# Refining a minibinder against a bacterial amidase

The target is a bacterial N-acetylmuramoyl-L-alanine amidase, a type of enzyme that cleaves cell-wall peptidoglycan.

Target sequence: MKIKKSIVTKNPCYTCGRTITVQGLMLHSVGCSQPDASVFFNIWNKESANVCTHAVLQADGTVLQLLPWNRRAWHCGSGKNGSGNNTHISVEMTEPATIKYTGAGSFKDLNPAATKDFVKKTYETAVELFAYLCGEYNLNPQKDGVIISHSEGHKRGIASNHGDVEHIWNKYGFTMAQFRKDVKKAMNTRKGI

Starting minibinder, 63 residues: MTQEEAYELAKKKFEKGEPLTNDEGIYLYSYLKFGADLSKEKYIVQAEIDKKGNVVVTVKKKQ

The target's site includes a hydrophobic patch (Val39, Phe40, Ile43, Trp44, Val51), a polar cluster (His28, Glu92, His162, Asp164) and a strand running from Lys100 to Gly103. The binder faces it mainly with its second helix and first strand.

Every structure and outcome here reflects a computer prediction, not a laboratory measurement. Each variant is built on, and compared with, the best design so far, called the template.

## 1. Y29D and F34R

The variant carrying Y29D and F34R is predicted to bind more loosely than the template, the starting design. In the template, the binder's Tyr29 lies against the target's Phe40 and Ile43 and hydrogen-bonds to its Val30 backbone. The binder's Phe34, also on helix 2, nestles among the target's Trp44, Val51, Thr53, His75 and Glu92.

The variant cannot be placed reliably, perhaps because charges suit these largely nonpolar surroundings poorly. Both mutations are dropped.

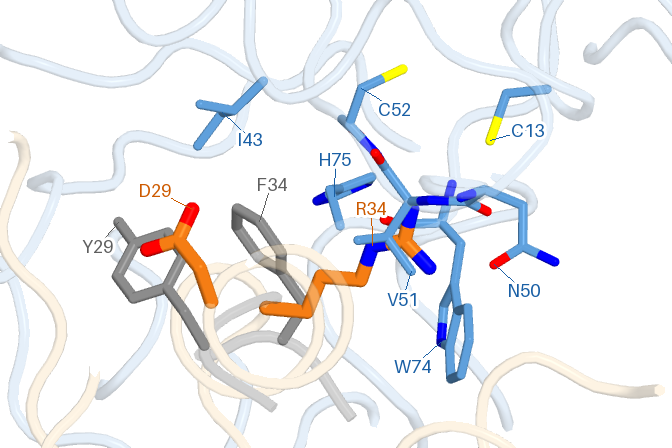
F34R and Y29D overlaid on the template's pose near target Ile43, Val51 and His75, with old side chains gray, new ones orange and target residues blue. The close-ups each come from a single predicted structure, whose polar contacts are dashed; the text counts only contacts that most of the models share.

## 2. Q3K and S30I

Q3K with S30I likely disfavors complex formation. The binder's Gln3, on helix 1, hydrogen-bonds to the target's Asn50 and touches its Trp74, while the binder's Ser30 rests on target Val51. Lysine cannot accept hydrogen bonds as glutamine does, and isoleucine may crowd the serine's space. With no dependable pose, these remain guesses, and the template stays.

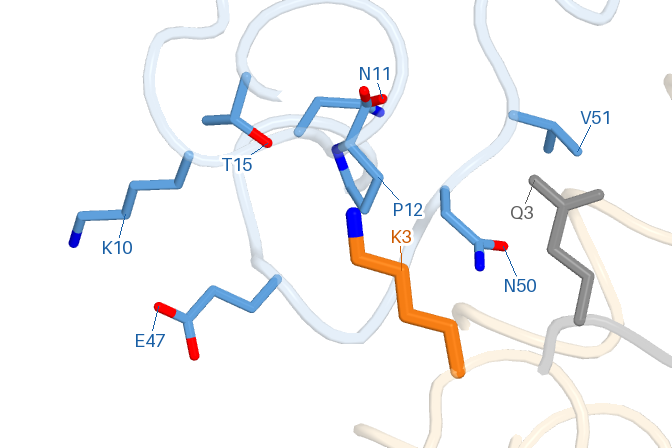
Q3K overlaid on the template's pose near target Glu47, Asn50 and Val51.

## 3. L32Y and Q46Y

Next come L32Y and Q46Y, and the resulting binder is expected to hold the target more tightly than the template. On the binder's first strand, Tyr46 gives up glutamine's hydrogen bond to the target's Tyr101 backbone but extends its packing from Tyr101 and Thr102 to Gly103. A flat ring plausibly suits the exposed backbone at a glycine.

The binder's Tyr32 merely retains leucine's backbone hydrogen bond to target His162. Neither mutation is tested alone, and both enter the template.

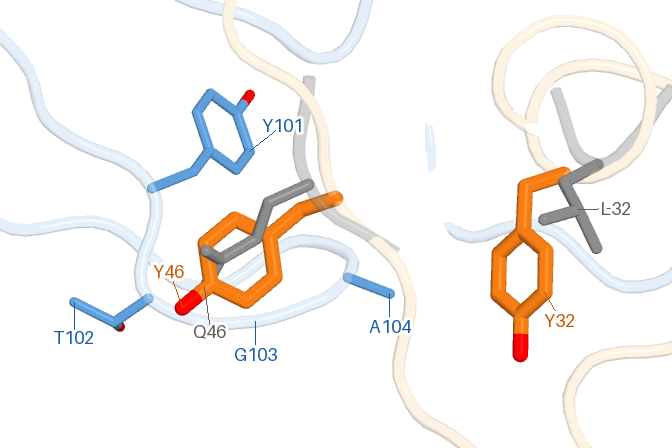
Q46Y and L32Y, with target Tyr101, Thr102, Gly103 and Ala104.

## 4. G35Y and L38P

G35Y plus L38P is predicted to give tighter binding than the template. The binder's Gly35, at the end of helix 2, only grazes target His162. Tyrosine there hydrogen-bonds to the target's Asn50 backbone and lies against its Val51 and Gly77, apparently filling unused space.

In the binder's following loop, Pro38 meets target His162, whereas leucine only brushed Ala104, and Asp37 gains a hydrogen bond to target Asn161. Proline may help by stiffening this loop. Both mutations are carried forward.

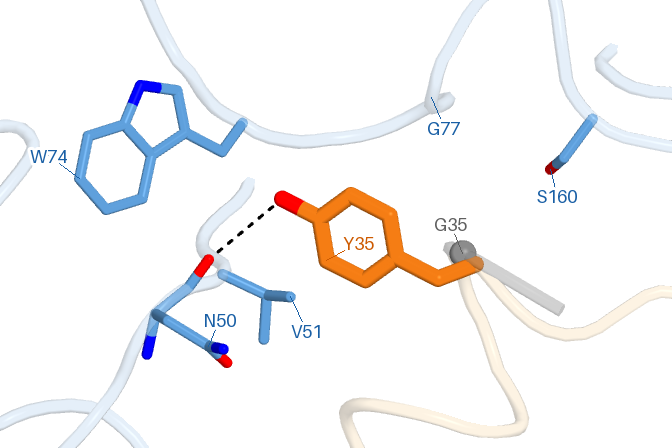
G35Y beside target Asn50, Val51 and Gly77.

## 5. A36K and K60Y

Combining A36K and K60Y likely disfavors complex formation by a wide margin. Yet the binder's loop residue 36 keeps its backbone hydrogen bond to target His162, and residue 60, on strand 2, still bonds to the target's Thr102 backbone. The contacts do not explain the loss, and the pair is discarded.

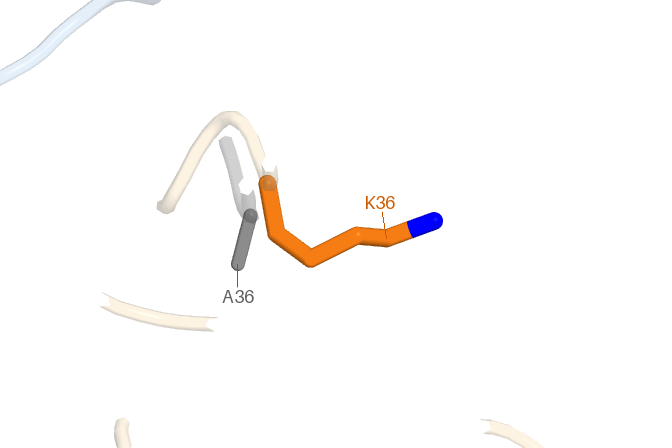
A36K, with no target residue near enough to be drawn.

## 6. Y29K and S30A

With Y29K and S30A, the model predicts a looser binder than the template. The binder's Lys29 preserves the hydrogen bond to the target's Val30 backbone but loses the ring's packing on Cys32, Phe40 and Ile43. Its Ala30 gives up the hydrogen bond that serine makes to target Trp44 in this template, along with the Val51 contact.

Nearby, the binder's Phe34 slips away from target Trp44 and Thr53. Helix 2 seems less well seated, and the template stands.

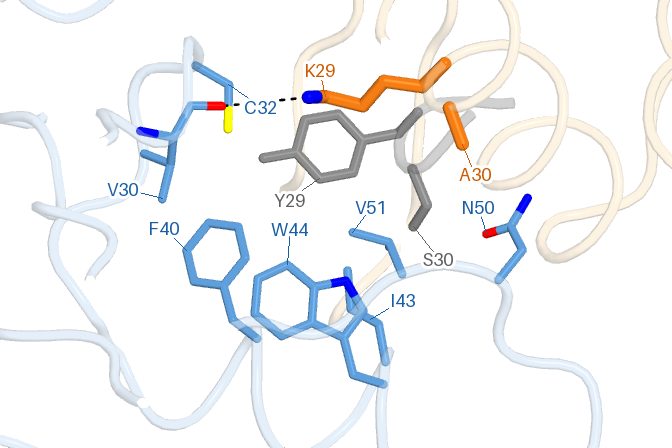
Y29K and S30A near target Val30, Phe40, Ile43, Trp44 and Val51.

## 7. Y29L and K51R

The variant pairing Y29L and K51R is expected to bind far more loosely than the template. The binder's Leu29 makes no lasting contact with the target, and its Lys33 loses hold of target Ser29 and Val30. Binder loop residue 51 only skims target Gln34 and Val39, as lysine or arginine.

This suggests that hydrophobicity is insufficient at position 29, where tyrosine also supplies reach and a hydroxyl. Neither mutation is kept.

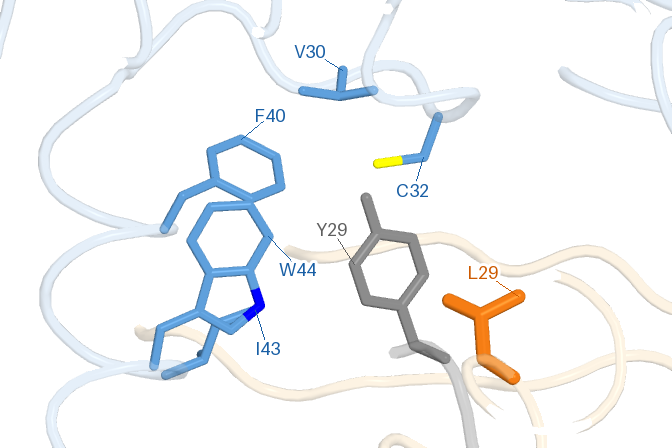
Y29L near target Val30, Cys32, Phe40 and Ile43.

## 8. I26D and Y46T

I26D together with Y46T is predicted to weaken the complex greatly. On helix 2, the binder's Asp26 still touches target Ile43 and adds a salt bridge to target Lys46, but the binder's Tyr29 loses Ile43. The binder's Thr46 touches the same residues as tyrosine did, with a smaller side chain, while its Ile49 and Asp50 lose backbone hydrogen bonds to target Gln34.

An exposed salt bridge may be poor compensation for nonpolar packing. The template is unchanged.

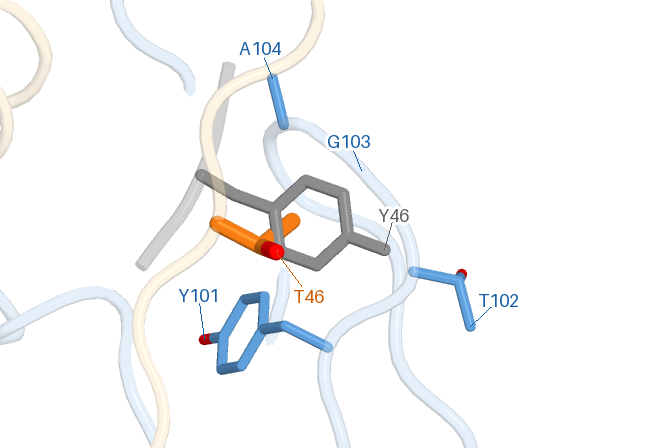
Y46T against target Tyr101, Thr102 and Gly103.

## 9. Y7N and S30N

The mutations here are Y7N and S30N, and predicted binding is far tighter than the template's. Binder position 7, on helix 1, has no persistent target contact before or after. The binder's Asn30, like serine, hydrogen-bonds to target Trp44 and rests on Val51.

Elsewhere, the binder's Tyr46 gains a hydrogen bond to the target's Thr102 backbone and its Ile49 reaches target Val39, although its Tyr35 loses target Gly77. These modest shifts do not clearly account for so large a gain. The variant becomes the template.

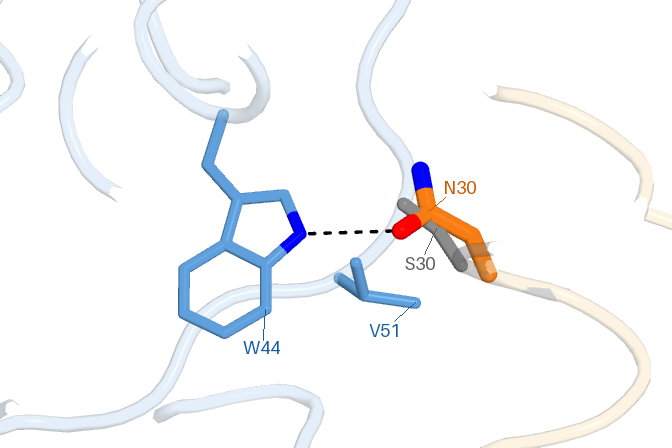
S30N beside target Trp44 and Val51.

## 10. K33H and V56K

K33H with V56K is probably indistinguishable from the template. The binder's Lys33 reaches from helix 2 into the polar cluster, forming salt bridges with target Glu92 and Asp164 and a hydrogen bond to the Ser29 backbone. Histidine instead hydrogen-bonds to the target's Glu92 and Val30 backbone, which may offset the lost salt bridges.

Binder residue 56, on strand 2, stays clear of the target. The template is retained.

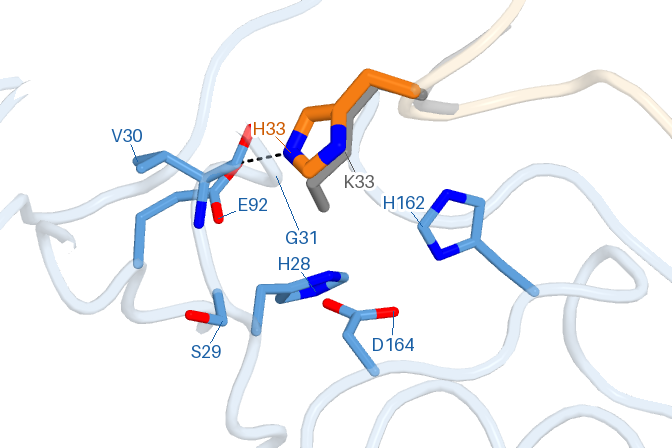
K33H among target Ser29, Val30, Glu92, His162 and Asp164.

## 11. Y35R and D50K

Y35R and D50K together likely disfavor complex formation. The binder's Arg35 loses tyrosine's hydrogen bond to the target's Asn50 backbone and only brushes Val51, perhaps because a flexible chain settles less well than a ring.

On strand 1, the binder's Lys50 loses the backbone hydrogen bond to target Gln34, and its Glu48 loses a salt bridge to target Lys100. Both mutations are set aside.

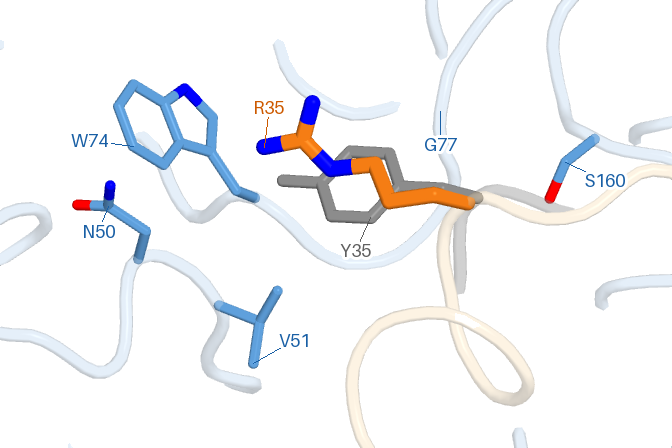
Y35R near target Asn50, Val51, Trp74 and Ser160.

## 12. I26W and Y35L

Introducing I26W and Y35L yields a much looser predicted binder than the template. The binder's Trp26 keeps target Ile43 and reaches Ala49, but the binder's Tyr29 again loses Ile43, possibly displaced by the bulky ring. The binder's Leu35 has no hydroxyl to offer target Asn50 and no longer lies against Val51. The template remains.

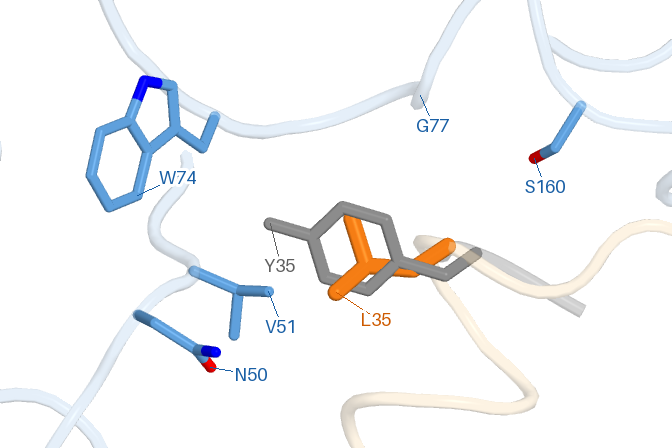
Y35L near target Asn50, Val51, Gly77 and Ser160.

## 13. Y29P and A47M

The variant combining Y29P with A47M is expected to bind far more loosely than the template. No convincing pose emerges. Proline removes the binder ring that covers target Phe40 and Ile43 and, lacking a backbone NH, may also distort helix 2. The binder's Ala47, on strand 1, only grazes target Cys32, and methionine's effect there is unknown. Neither is adopted.

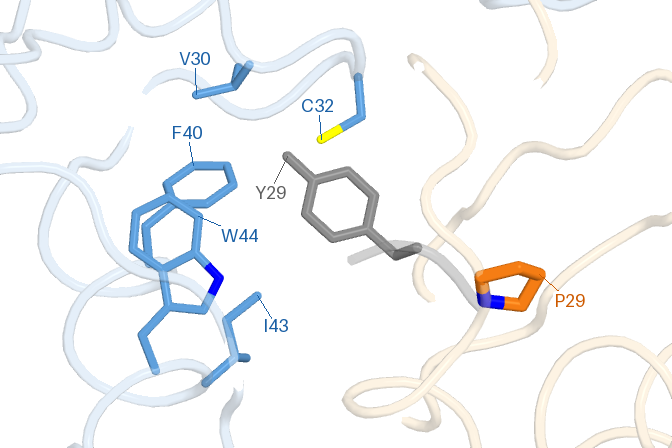
Y29P overlaid on the template's pose near target Val30, Phe40 and Ile43.

## 14. K33R and Y35S

K33R alongside Y35S likely makes complex formation less favorable. The binder's Arg33 preserves the salt bridges to target Glu92 and Asp164. Its Ser35, however, loses the target's Asn50 and Val51, seemingly too short to reach them. The template is kept.

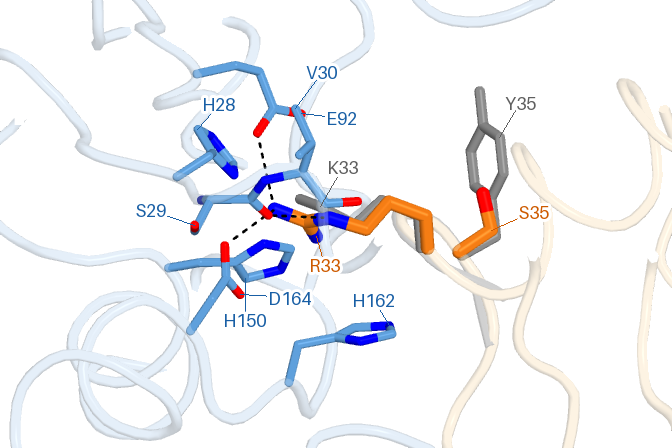
K33R and Y35S, with target Ser29, Val30, Glu92 and Asp164.

## 15. K33R and K60R

Now K33R is paired with K60R, and the result is expected to bind about as tightly as the template. The binder's Arg33 again pairs with target Glu92 and Asp164, adding a hydrogen bond to His28. Its Arg60 bonds to the target's Thr102 backbone just as lysine does.

Arginine's apparent tolerance at position 33 points to Y35S as the likelier cause of the previous loss. The template stays.

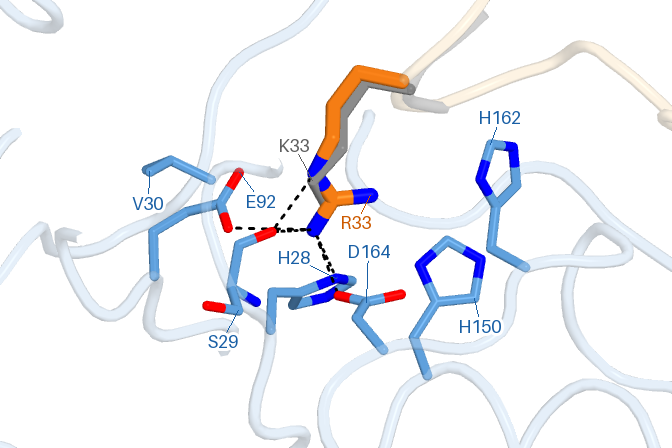
K33R among target His28, Ser29, Glu92 and Asp164.

## The resulting design

Variant 9 is the best overall, carrying Y7N, S30N, L32Y, G35Y, L38P and Q46Y. It is predicted to bind far more tightly than the starting design, with a confidently modelled interface.

Final sequence: MTQEEANELAKKKFEKGEPLTNDEGIYLYNYYKFYADPSKEKYIVYAEIDKKGNVVVTVKKKQ

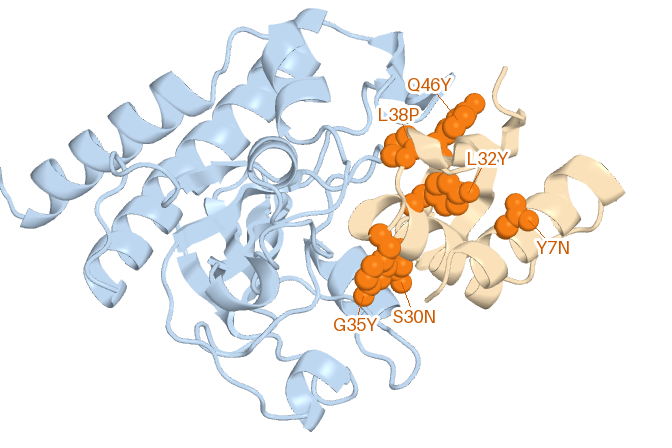
The final complex, with the target pale blue, the binder pale orange and side chains that differ from the start as orange spheres.

## What this target wants from a binder

Because mutations come in pairs, preferences at single positions are inferences. The predictions favor aromatic anchors on the binder's helix 2: Tyr29 against target Phe40 and Ile43, Phe34 against Trp44 and His75, and Tyr35 against Val51. Both tyrosines also hydrogen-bond to target backbone. Around them, the predictions favor a moderately sized hydrophobe at binder position 26, a compact polar residue such as asparagine at 30, and a hydrogen-bond donor facing target Glu92 at 33, where lysine, arginine and histidine all appear acceptable.

Along the binder's strands, the favored arrangement has Tyr46 over target residues 101 to 103, Ile49 on target Cys32 and Val39, and lysine or arginine at 60.

The predictions argue against replacing the aromatic anchors, putting aspartate or tryptophan at binder position 26, or making position 30 nonpolar. They also caution against trading established packing for an extra salt bridge.